Side-chain changes in a nanobody designed against a DUF4426 protein

A loop phenylalanine, paired with a neighbouring isoleucine, formed a hydrophobic knob in a largely polar site on the target, a DUF4426 domain-containing protein from Porticoccaceae. All structures and outcomes described here were computed, and none was checked by experiment.

Target sequence: MKNKANWSCLGLLIAALWSAHGAWAEDRPFREFGDYRVYYSAFNSSFVDPDIAATYEIVRGRDRGLINIAVVPMGTMGGRPAQVSGHVSNIFAQRQKLDFFEVREGDAVYYLAPFRFEHEDSLTFNVTVKPAPDLPSYTLSFQKTFYRDR

Starting nanobody, numbered sequentially rather than by an antibody scheme: QVQLQESGGGLVQAGGSLRLSCAASGRTTSLNVMGWFRQAPGKEREFVAAIRWRSGTPYDADSVKGRFAISRDNAKNTVYLQMNSLKPEDTAVYYCAAWFIRKSVYDDTLTAYWGQGTQVTVSS

Here is the predicted structure of the unmutated complex.
């Protein structure tokens, strides 16, 4: 089987805003704020391509995750630069700041932040997005449970 | 639905002990975590202790480590908080909480149920 350049896209399947790998791209959750869609996902760091992890100095591990945020103007493709901040907490009131960094793929951008988790942590992500300097900040929240053996 | 029944609060002298209980009833098949939070007058609600239901793994806030012990009885769907060496700063309303997880395709849904709260007062 031929592994085209798709492996770099697959290694960033959660980081590639427009992963063309079937229903994943069409089913990615988002929130609408004004004229923007903010796509979000969180996943185990093991899903990141090793070359991408090395490029962005991402520490991969069984107890480490990444959150991906993309801020996409309505009617367009690909994320645009934005201010993205947030934190993640578990039900034991353990809180972590999300230190987002920008990832560029051509003219599109998205944001990643690392976080740690314990086995079976049910995490609540709280993210604030300011799509442009002259627009208000918007908040979103979502929850996901993480397992070290995944 | 899930109901939480708390008991064991009251007035105690500093250095004394109390044991809180909280029983969950109703639809409990996906119970994930039970625990305790507390809120003193004029302060934010803070985490005290929790226990993962399946494994029995406990978690304690630093402010109560070594003095409080959480445990559970799976058969009774009951969580206990043994509070020893009580201090006046432990005075608060203590709330029992239970968390349930329902997985979905995109996001999990974390549903929390809270008790009415029980007053613990530690006199000096």
């Amino acid at each position: 089987m031929k592994n085209k350049a798709n492996w770099s896209c697959l290694g960033l399947l959660i980081a590639a805003l427009w992963s063309a790998h079937g229903a994943w791209a069409e089913d990615r959750p988002f929130r609408e704020f004004g004229d923007y869609r903010v796509y979000y996902s969180a996943f185990n760091s093991s899903f990141v391509d090793p070359d991408i992890a090395a490029t962005y100095e991402i520490v991969r591990g069984r107890d480490r995750g990444l959150i991906n945020i993309a801020v996409v103007p309505m009617g367009t493709m690909g994320g645009r630069p934005a201010q993205v901040s947030g934190h993640v907490s578990n039900i034991f009131a353990q809180r972590q700041k999300l230190d987002f960094f920008e990832v560029r793929e051509g003219d599109a951008v998205y944001y990643l932040a690392p976080f740690r988790f314990e086995h079976e942590d049910s995490l609540t992500f709280n993210v604030t997005v300011k799509p442009a300097p002259d627009l208000p900040s918007y908040t979103l929240s979502f929850q996901k449970t993480f397992y070290r053996d995944r | 639905q899930v109901q939480l029944q708390e008991s064991g609060g009251g007035l105690v002298q500093a250095g004394g002990s109390l044991r809180l209980s909280c029983a969950a009833s109703g639809r409990t098949t996906s119970l994930n975590v039970m625990g305790w939070f507390r809120q003193a007058p004029g302060k934010e609600r803070e985490f005290v202790a929790a226990i993962r239901w399946r494994s029995g793994t406990p978690y304690d806030a630093d402010s109560v480590k070594g003095r409080f012990a959480i445990s559970r009885d799976n058969a009774k769907n009951t969580v206990y908080l043994q509070m020893n060496s009580l201090k006046p700063e432990d005075t608060a309303v203590y709330y029992c909480a239970a968390w349930f997880i329902r997985k979905s395709v995109y996001d999990d849904t974390l549903t929390a149920y809270w008790g009415q709260g029980t007053q613990v007062t530690v006199s000096s």

Binder Val33, Phe47, Ala50, Arg52, Tyr59 and Trp99 surrounded the knob, target Ile91 and Phe92. The binder's third variable loop, CDR3, paired its backbone with the target strand at Gln143.

Step 1 put isoleucine in place of Phe100 and glutamate in place of Asp107, both in CDR3. Phe100 had no lasting target contact, while Asp107 touched and hydrogen-bonded to target Tyr40. Predicted binding improved, making this the running best. Glu107 kept those contacts and added target Phe142, probably through its extra methylene. Ile100 stayed clear of the target, but may have contributed indirectly.

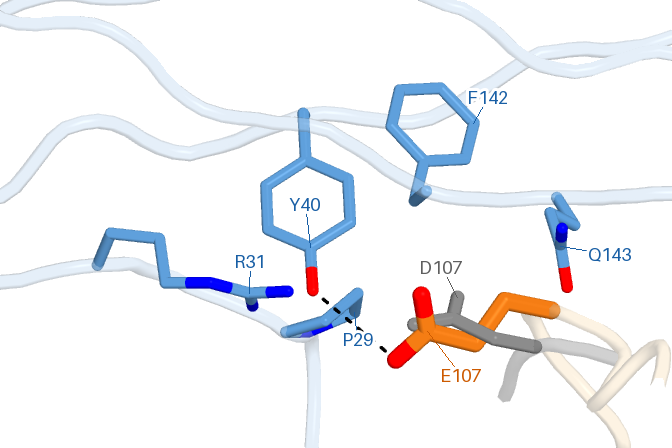
Glutamate (orange) in place of Asp107 (gray), with target residues including Tyr40 and Phe142 (blue). Dashes in these pictures mark polar contacts in a single prediction; a bond that most other predictions lack is treated as absent in the text.

Step 2 tried isoleucine in place of Val33 (CDR1) and tyrosine in place of Trp99 (CDR3). Both original residues lay against target Ile91, and Val33 also against Phe92. Predicted binding was essentially unchanged, and the running best stood. Both replacements kept the same partners, suggesting tolerance for similar side chains.

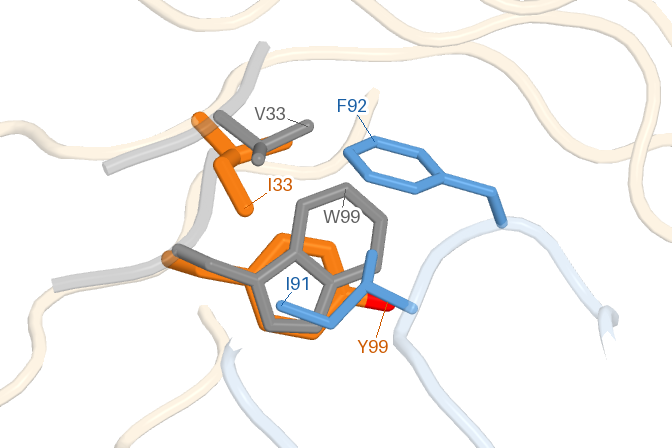
Isoleucine and tyrosine in place of Val33 and Trp99, with target Ile91 and Phe92.

Step 3 introduced lysine in place of Arg54 (CDR2), which formed a salt bridge with target Glu120, and tryptophan in place of Thr109 (CDR3), which grazed target Gln143. Computed binding went down sharply, and both were discarded. The variant could not be placed reliably, so crowding by the large indole was only a possibility.

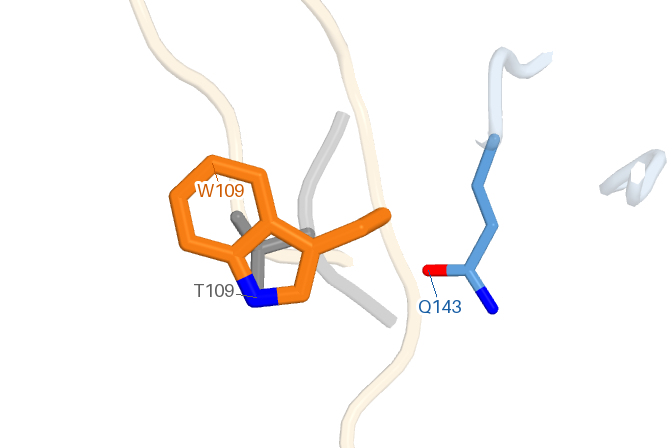
Tryptophan in place of Thr109, overlaid on the earlier pose, with target Gln143.

Step 4 used arginine in place of Lys103 and glutamine in place of Glu107, CDR3 residues hydrogen-bonded to target Tyr147 and Tyr40, respectively. This was a far poorer predicted binder and was dropped. Its pose was uncertain; the bulkier cation or the lost negative charge may have disturbed those bonds.

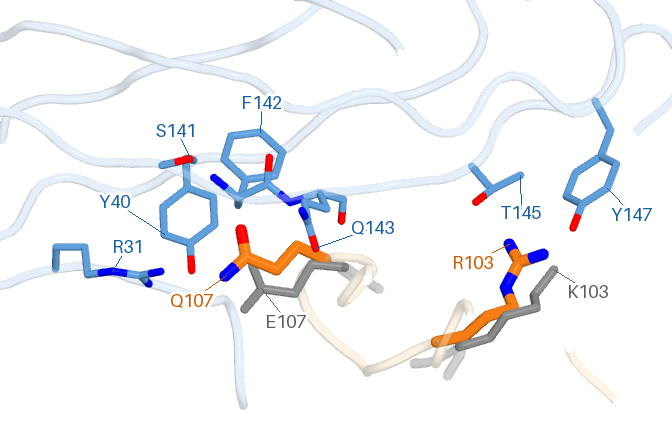
Arginine and glutamine in place of Lys103 and Glu107, overlaid on the earlier pose, with target Tyr40 and Tyr147.

Step 5 put leucine in place of Val33, beside the knob, and isoleucine in place of Tyr106, a CDR3 residue resting on target Arg28 and Pro29. The pair was expected to reduce affinity and was not kept. No dependable structure emerged to explain why.

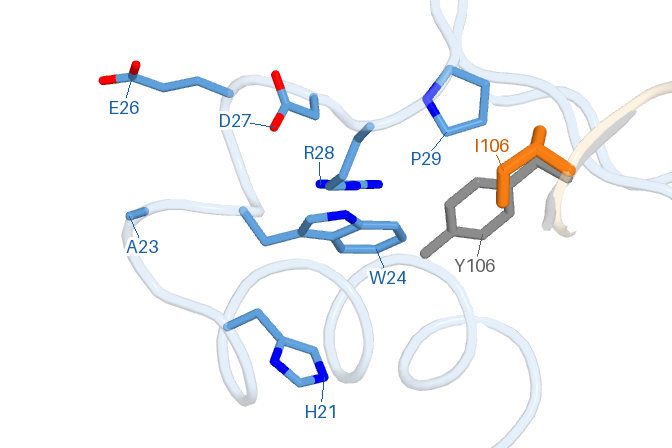
Isoleucine in place of Tyr106, with target Asp27, Arg28 and Pro29.

Step 6 combined leucine in place of Asn32 (CDR1) with tryptophan in place of Arg52 (CDR2). Asn32 hydrogen-bonded to target Ser122, while Arg52 touched target Phe92 and formed salt bridges with Glu118 and Asp121. Predicted binding was greatly reduced, and neither change stayed. The new contacts were unresolved, but uncharged, hydrophobic side chains plausibly suited this acidic patch poorly.

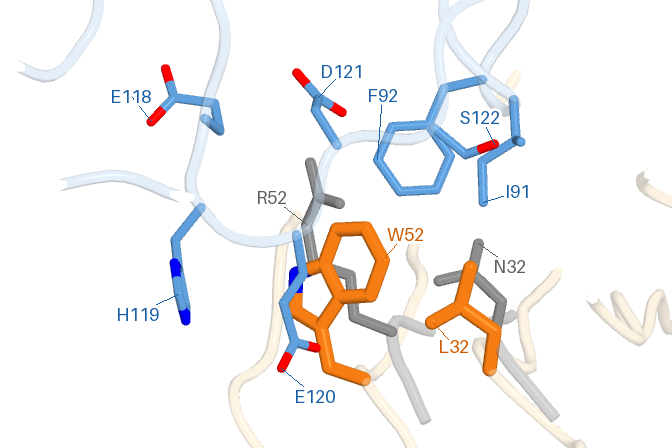
Leucine and tryptophan in place of Asn32 and Arg52, with target Glu118, Asp121 and Ser122.

Step 7 tried asparagine in place of Tyr59 (CDR2) and phenylalanine in place of Tyr106. Tyr59 leaned on target Phe92 and hydrogen-bonded to Glu118; Tyr106 met target Arg28 and Pro29. Computed binding went down, leaving the running best as it was. Without a trustworthy pose, the lost ring at 59 and the lost hydroxyl at 106 both remained candidate causes.

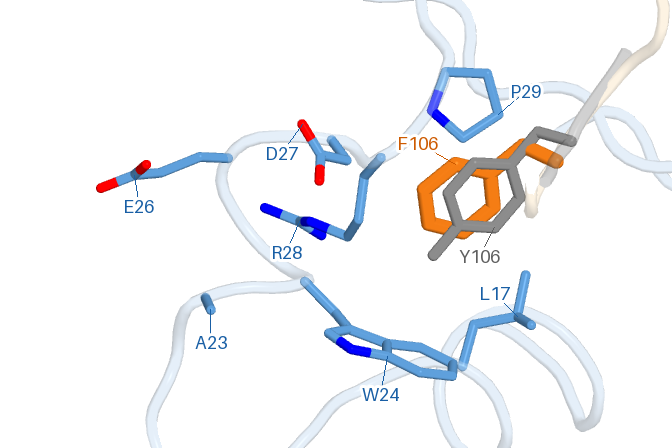
Phenylalanine in place of Tyr106, with target Asp27, Arg28 and Pro29.

Step 8 put phenylalanine in place of both Tyr59, the partner of target Phe92 and Glu118, and Leu110 in CDR3. Leu110 nestled among target Ile91, Ser122 and Gln143, hydrogen-bonding to the glutamine through its backbone. The result, a much poorer predicted binder, was set aside. Its placement was unclear, though a rigid ring may have been too bulky at 110.

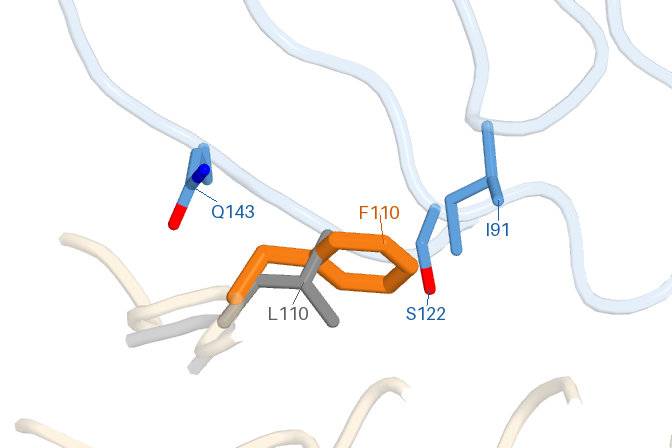
Phenylalanine in place of Leu110, overlaid on the earlier pose, with target Ile91, Ser122 and Gln143.

Step 9 introduced asparagine in place of Lys103, which bonded to target Tyr147, and lysine in place of Tyr106, which touched target Arg28 and Pro29. Computed binding fell steeply, and the pair was dropped. No clear pose resulted. Asparagine may have been too short, or the new lysine repelled by target Arg28.

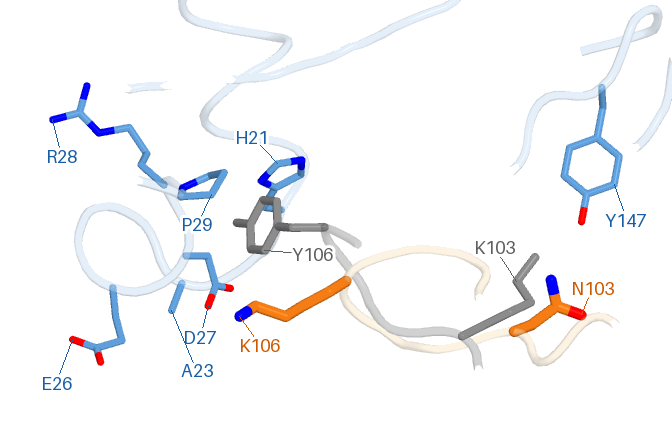
Asparagine and lysine in place of Lys103 and Tyr106, with target Arg28, Pro29 and Tyr147.

Step 10 paired lysine in place of Arg54 with phenylalanine in place of Tyr59, whose polar partners were target Glu120 and Glu118, respectively. Predicted binding was reduced, and neither was retained. Lys54 made no persistent contact, Phe59 kept target Phe92 but lost the hydrogen bond, and binder Arg52 lost its bridge to target Glu118. This thinner polar network was a likely cause. The larger falls in steps 3 and 8 suggested that Trp109 and Phe110 had carried costs of their own.

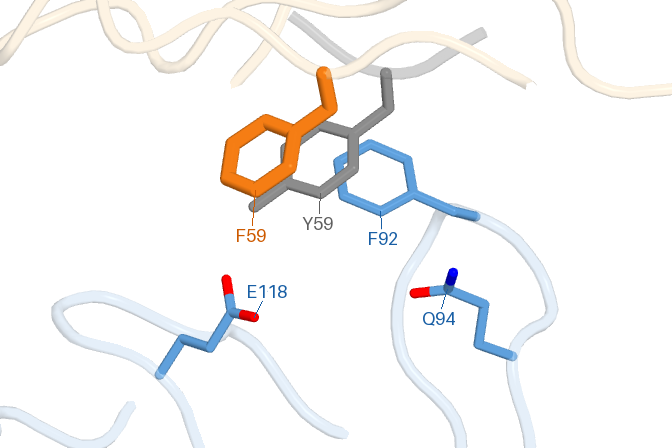
Phenylalanine in place of Tyr59, with target Phe92, Gln94 and Glu118.

Step 11 put glycine in place of Ser104 and lysine in place of Ala112, CDR3 residues with no regular target partner. The variant was a better predicted binder and became the running best. Neither new residue consistently touched the target, so direct contacts did not explain the gain.

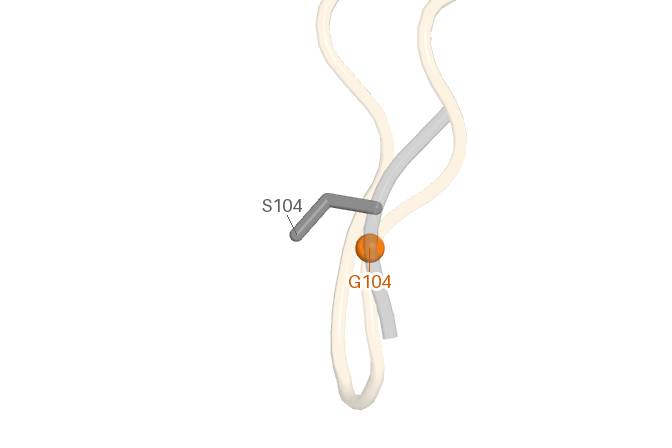
Glycine in place of Ser104, with no target residue near enough to draw.

Step 12 tried serine in place of Ala50 (CDR2), which touched target Phe92, and alanine in place of Tyr106. The tyrosine now lay against target His21, Asp27 and Pro29 and bonded to the Ala23 backbone. These changes were expected to reduce affinity greatly and were discarded. The pose was doubtful, but a hydroxyl beside the knob or the stripped contacts at 106 could have been responsible.

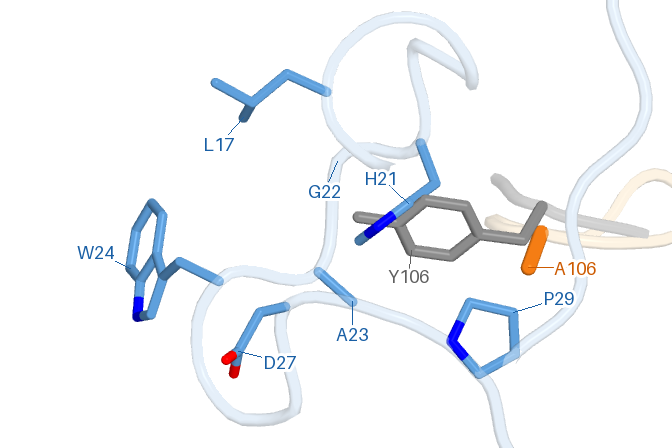
Alanine in place of Tyr106, with target His21, Ala23, Asp27 and Pro29.

Step 13 used tyrosine in place of Arg54, the partner of target Glu120, and asparagine in place of Asp108 (CDR3), which hydrogen-bonded to target Gln143 and Thr145 and touched Lys144. Predicted binding was much reduced, so the running best stood. No reliable contacts emerged, though each change removed a charge next to an opposite one on the target, a plausible cost.

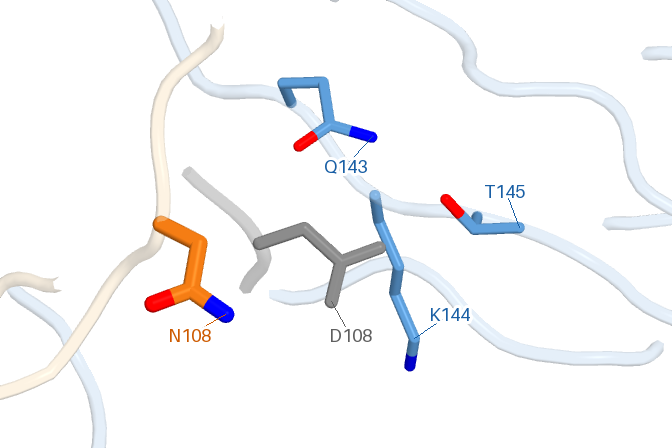
Asparagine in place of Asp108, with target Gln143, Lys144 and Thr145.

Step 14 put asparagine in place of Arg52, which bridged target Glu118 and Asp121, and isoleucine in place of Tyr106, which met target His21, Asp27 and Pro29. Computed binding dropped a long way, and both were abandoned. The geometry was uncertain; as in step 6, losing a cation at the acidic patch may have mattered.

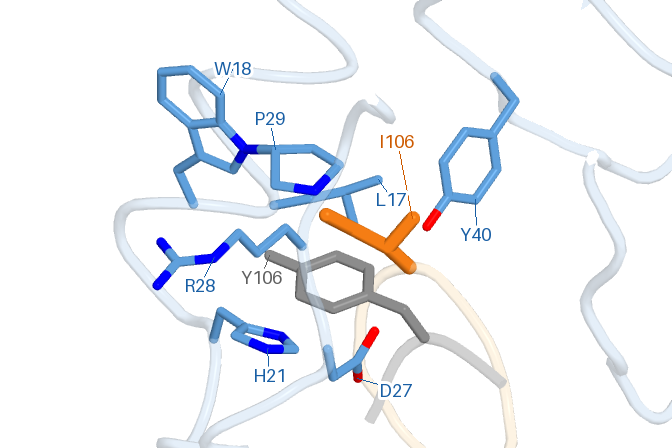
Isoleucine in place of Tyr106, with target His21, Asp27 and Pro29.

Step 15 introduced asparagine in place of Tyr106, still against target His21, Asp27 and Pro29, and isoleucine in place of Leu110, which lay on target Ile91 and Ser122. Computed binding went up, giving a new running best. Asn106 hydrogen-bonded to the backbone of target Asp27 and kept Pro29, while Ile110 retained leucine's contacts and added packing against target Gln143. The compact amide, the shifted branch or both may have improved the fit.

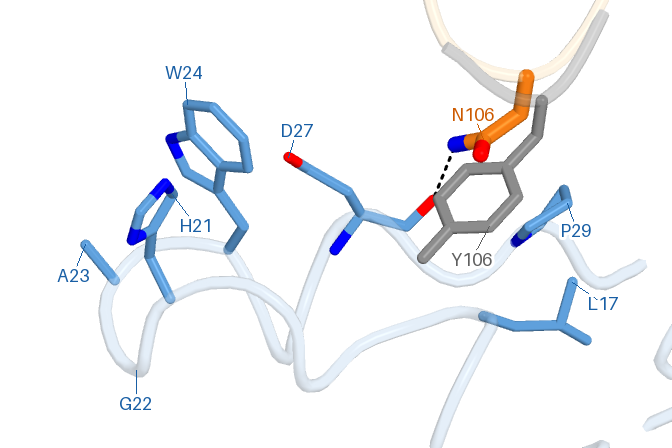
Asparagine in place of Tyr106, with target His21, Asp27 and Pro29.

Step 16 tried glutamine in place of Lys103, which bonded to target Tyr147, and leucine in place of Ile110, which touched target Ile91, Ser122 and Gln143. This poorer predicted binder was not adopted. Gln103 preserved the hydrogen bond, whereas Leu110 gave up the packing against target Gln143. That loss or the missing charge at 103 could have explained the decline.

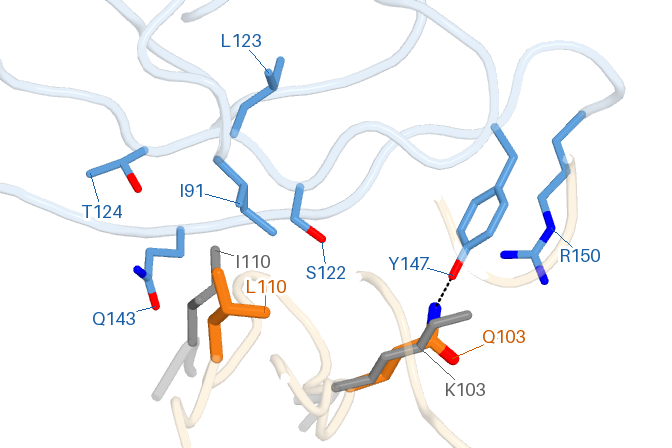
Glutamine and leucine in place of Lys103 and Ile110, with target Ile91, Gln143 and Tyr147.

The best design overall came from step 15 and carried Ile100, Gly104, Asn106, Glu107, Ile110 and Lys112. It was a far better predicted binder than the start, with an interface modelled at moderate confidence.

Final sequence: QVQLQESGGGLVQAGGSLRLSCAASGRTTSLNVMGWFRQAPGKEREFVAAIRWRSGTPYDADSVKGRFAISRDNAKNTVYLQMNSLKPEDTAVYYCAAWIIRKGVNEDTITKYWGQGTQVTVSS

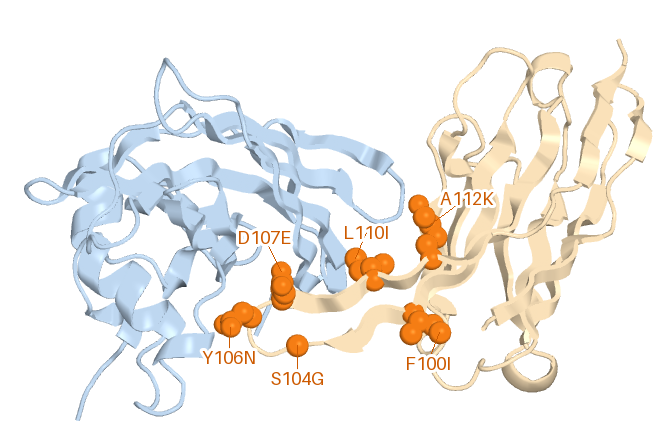
The final complex, with the target pale blue, the binder pale orange and side chains differing from the start as orange spheres.

The predictions favored a hydrophobic and aromatic cradle for target Ile91 and Phe92, supplied by binder Val33, Phe37, Phe47, Ala50, Tyr59 and Trp99, and arginines at binder positions 52 and 54 for the acidic patch around target Glu120. In CDR3 they favored lysine at 103 for target Tyr147, asparagine at 106 for the target Asp27 backbone, glutamate at 107 for target Tyr40, aspartate at 108 for the target strand at Gln143 to Thr145, and a branched aliphatic residue at 110. They argued against neutralizing those charges, removing the hydroxyl of binder Tyr59, or placing large aromatics at 109 and 110. Because every step changed two residues, each single-position preference remained an inference.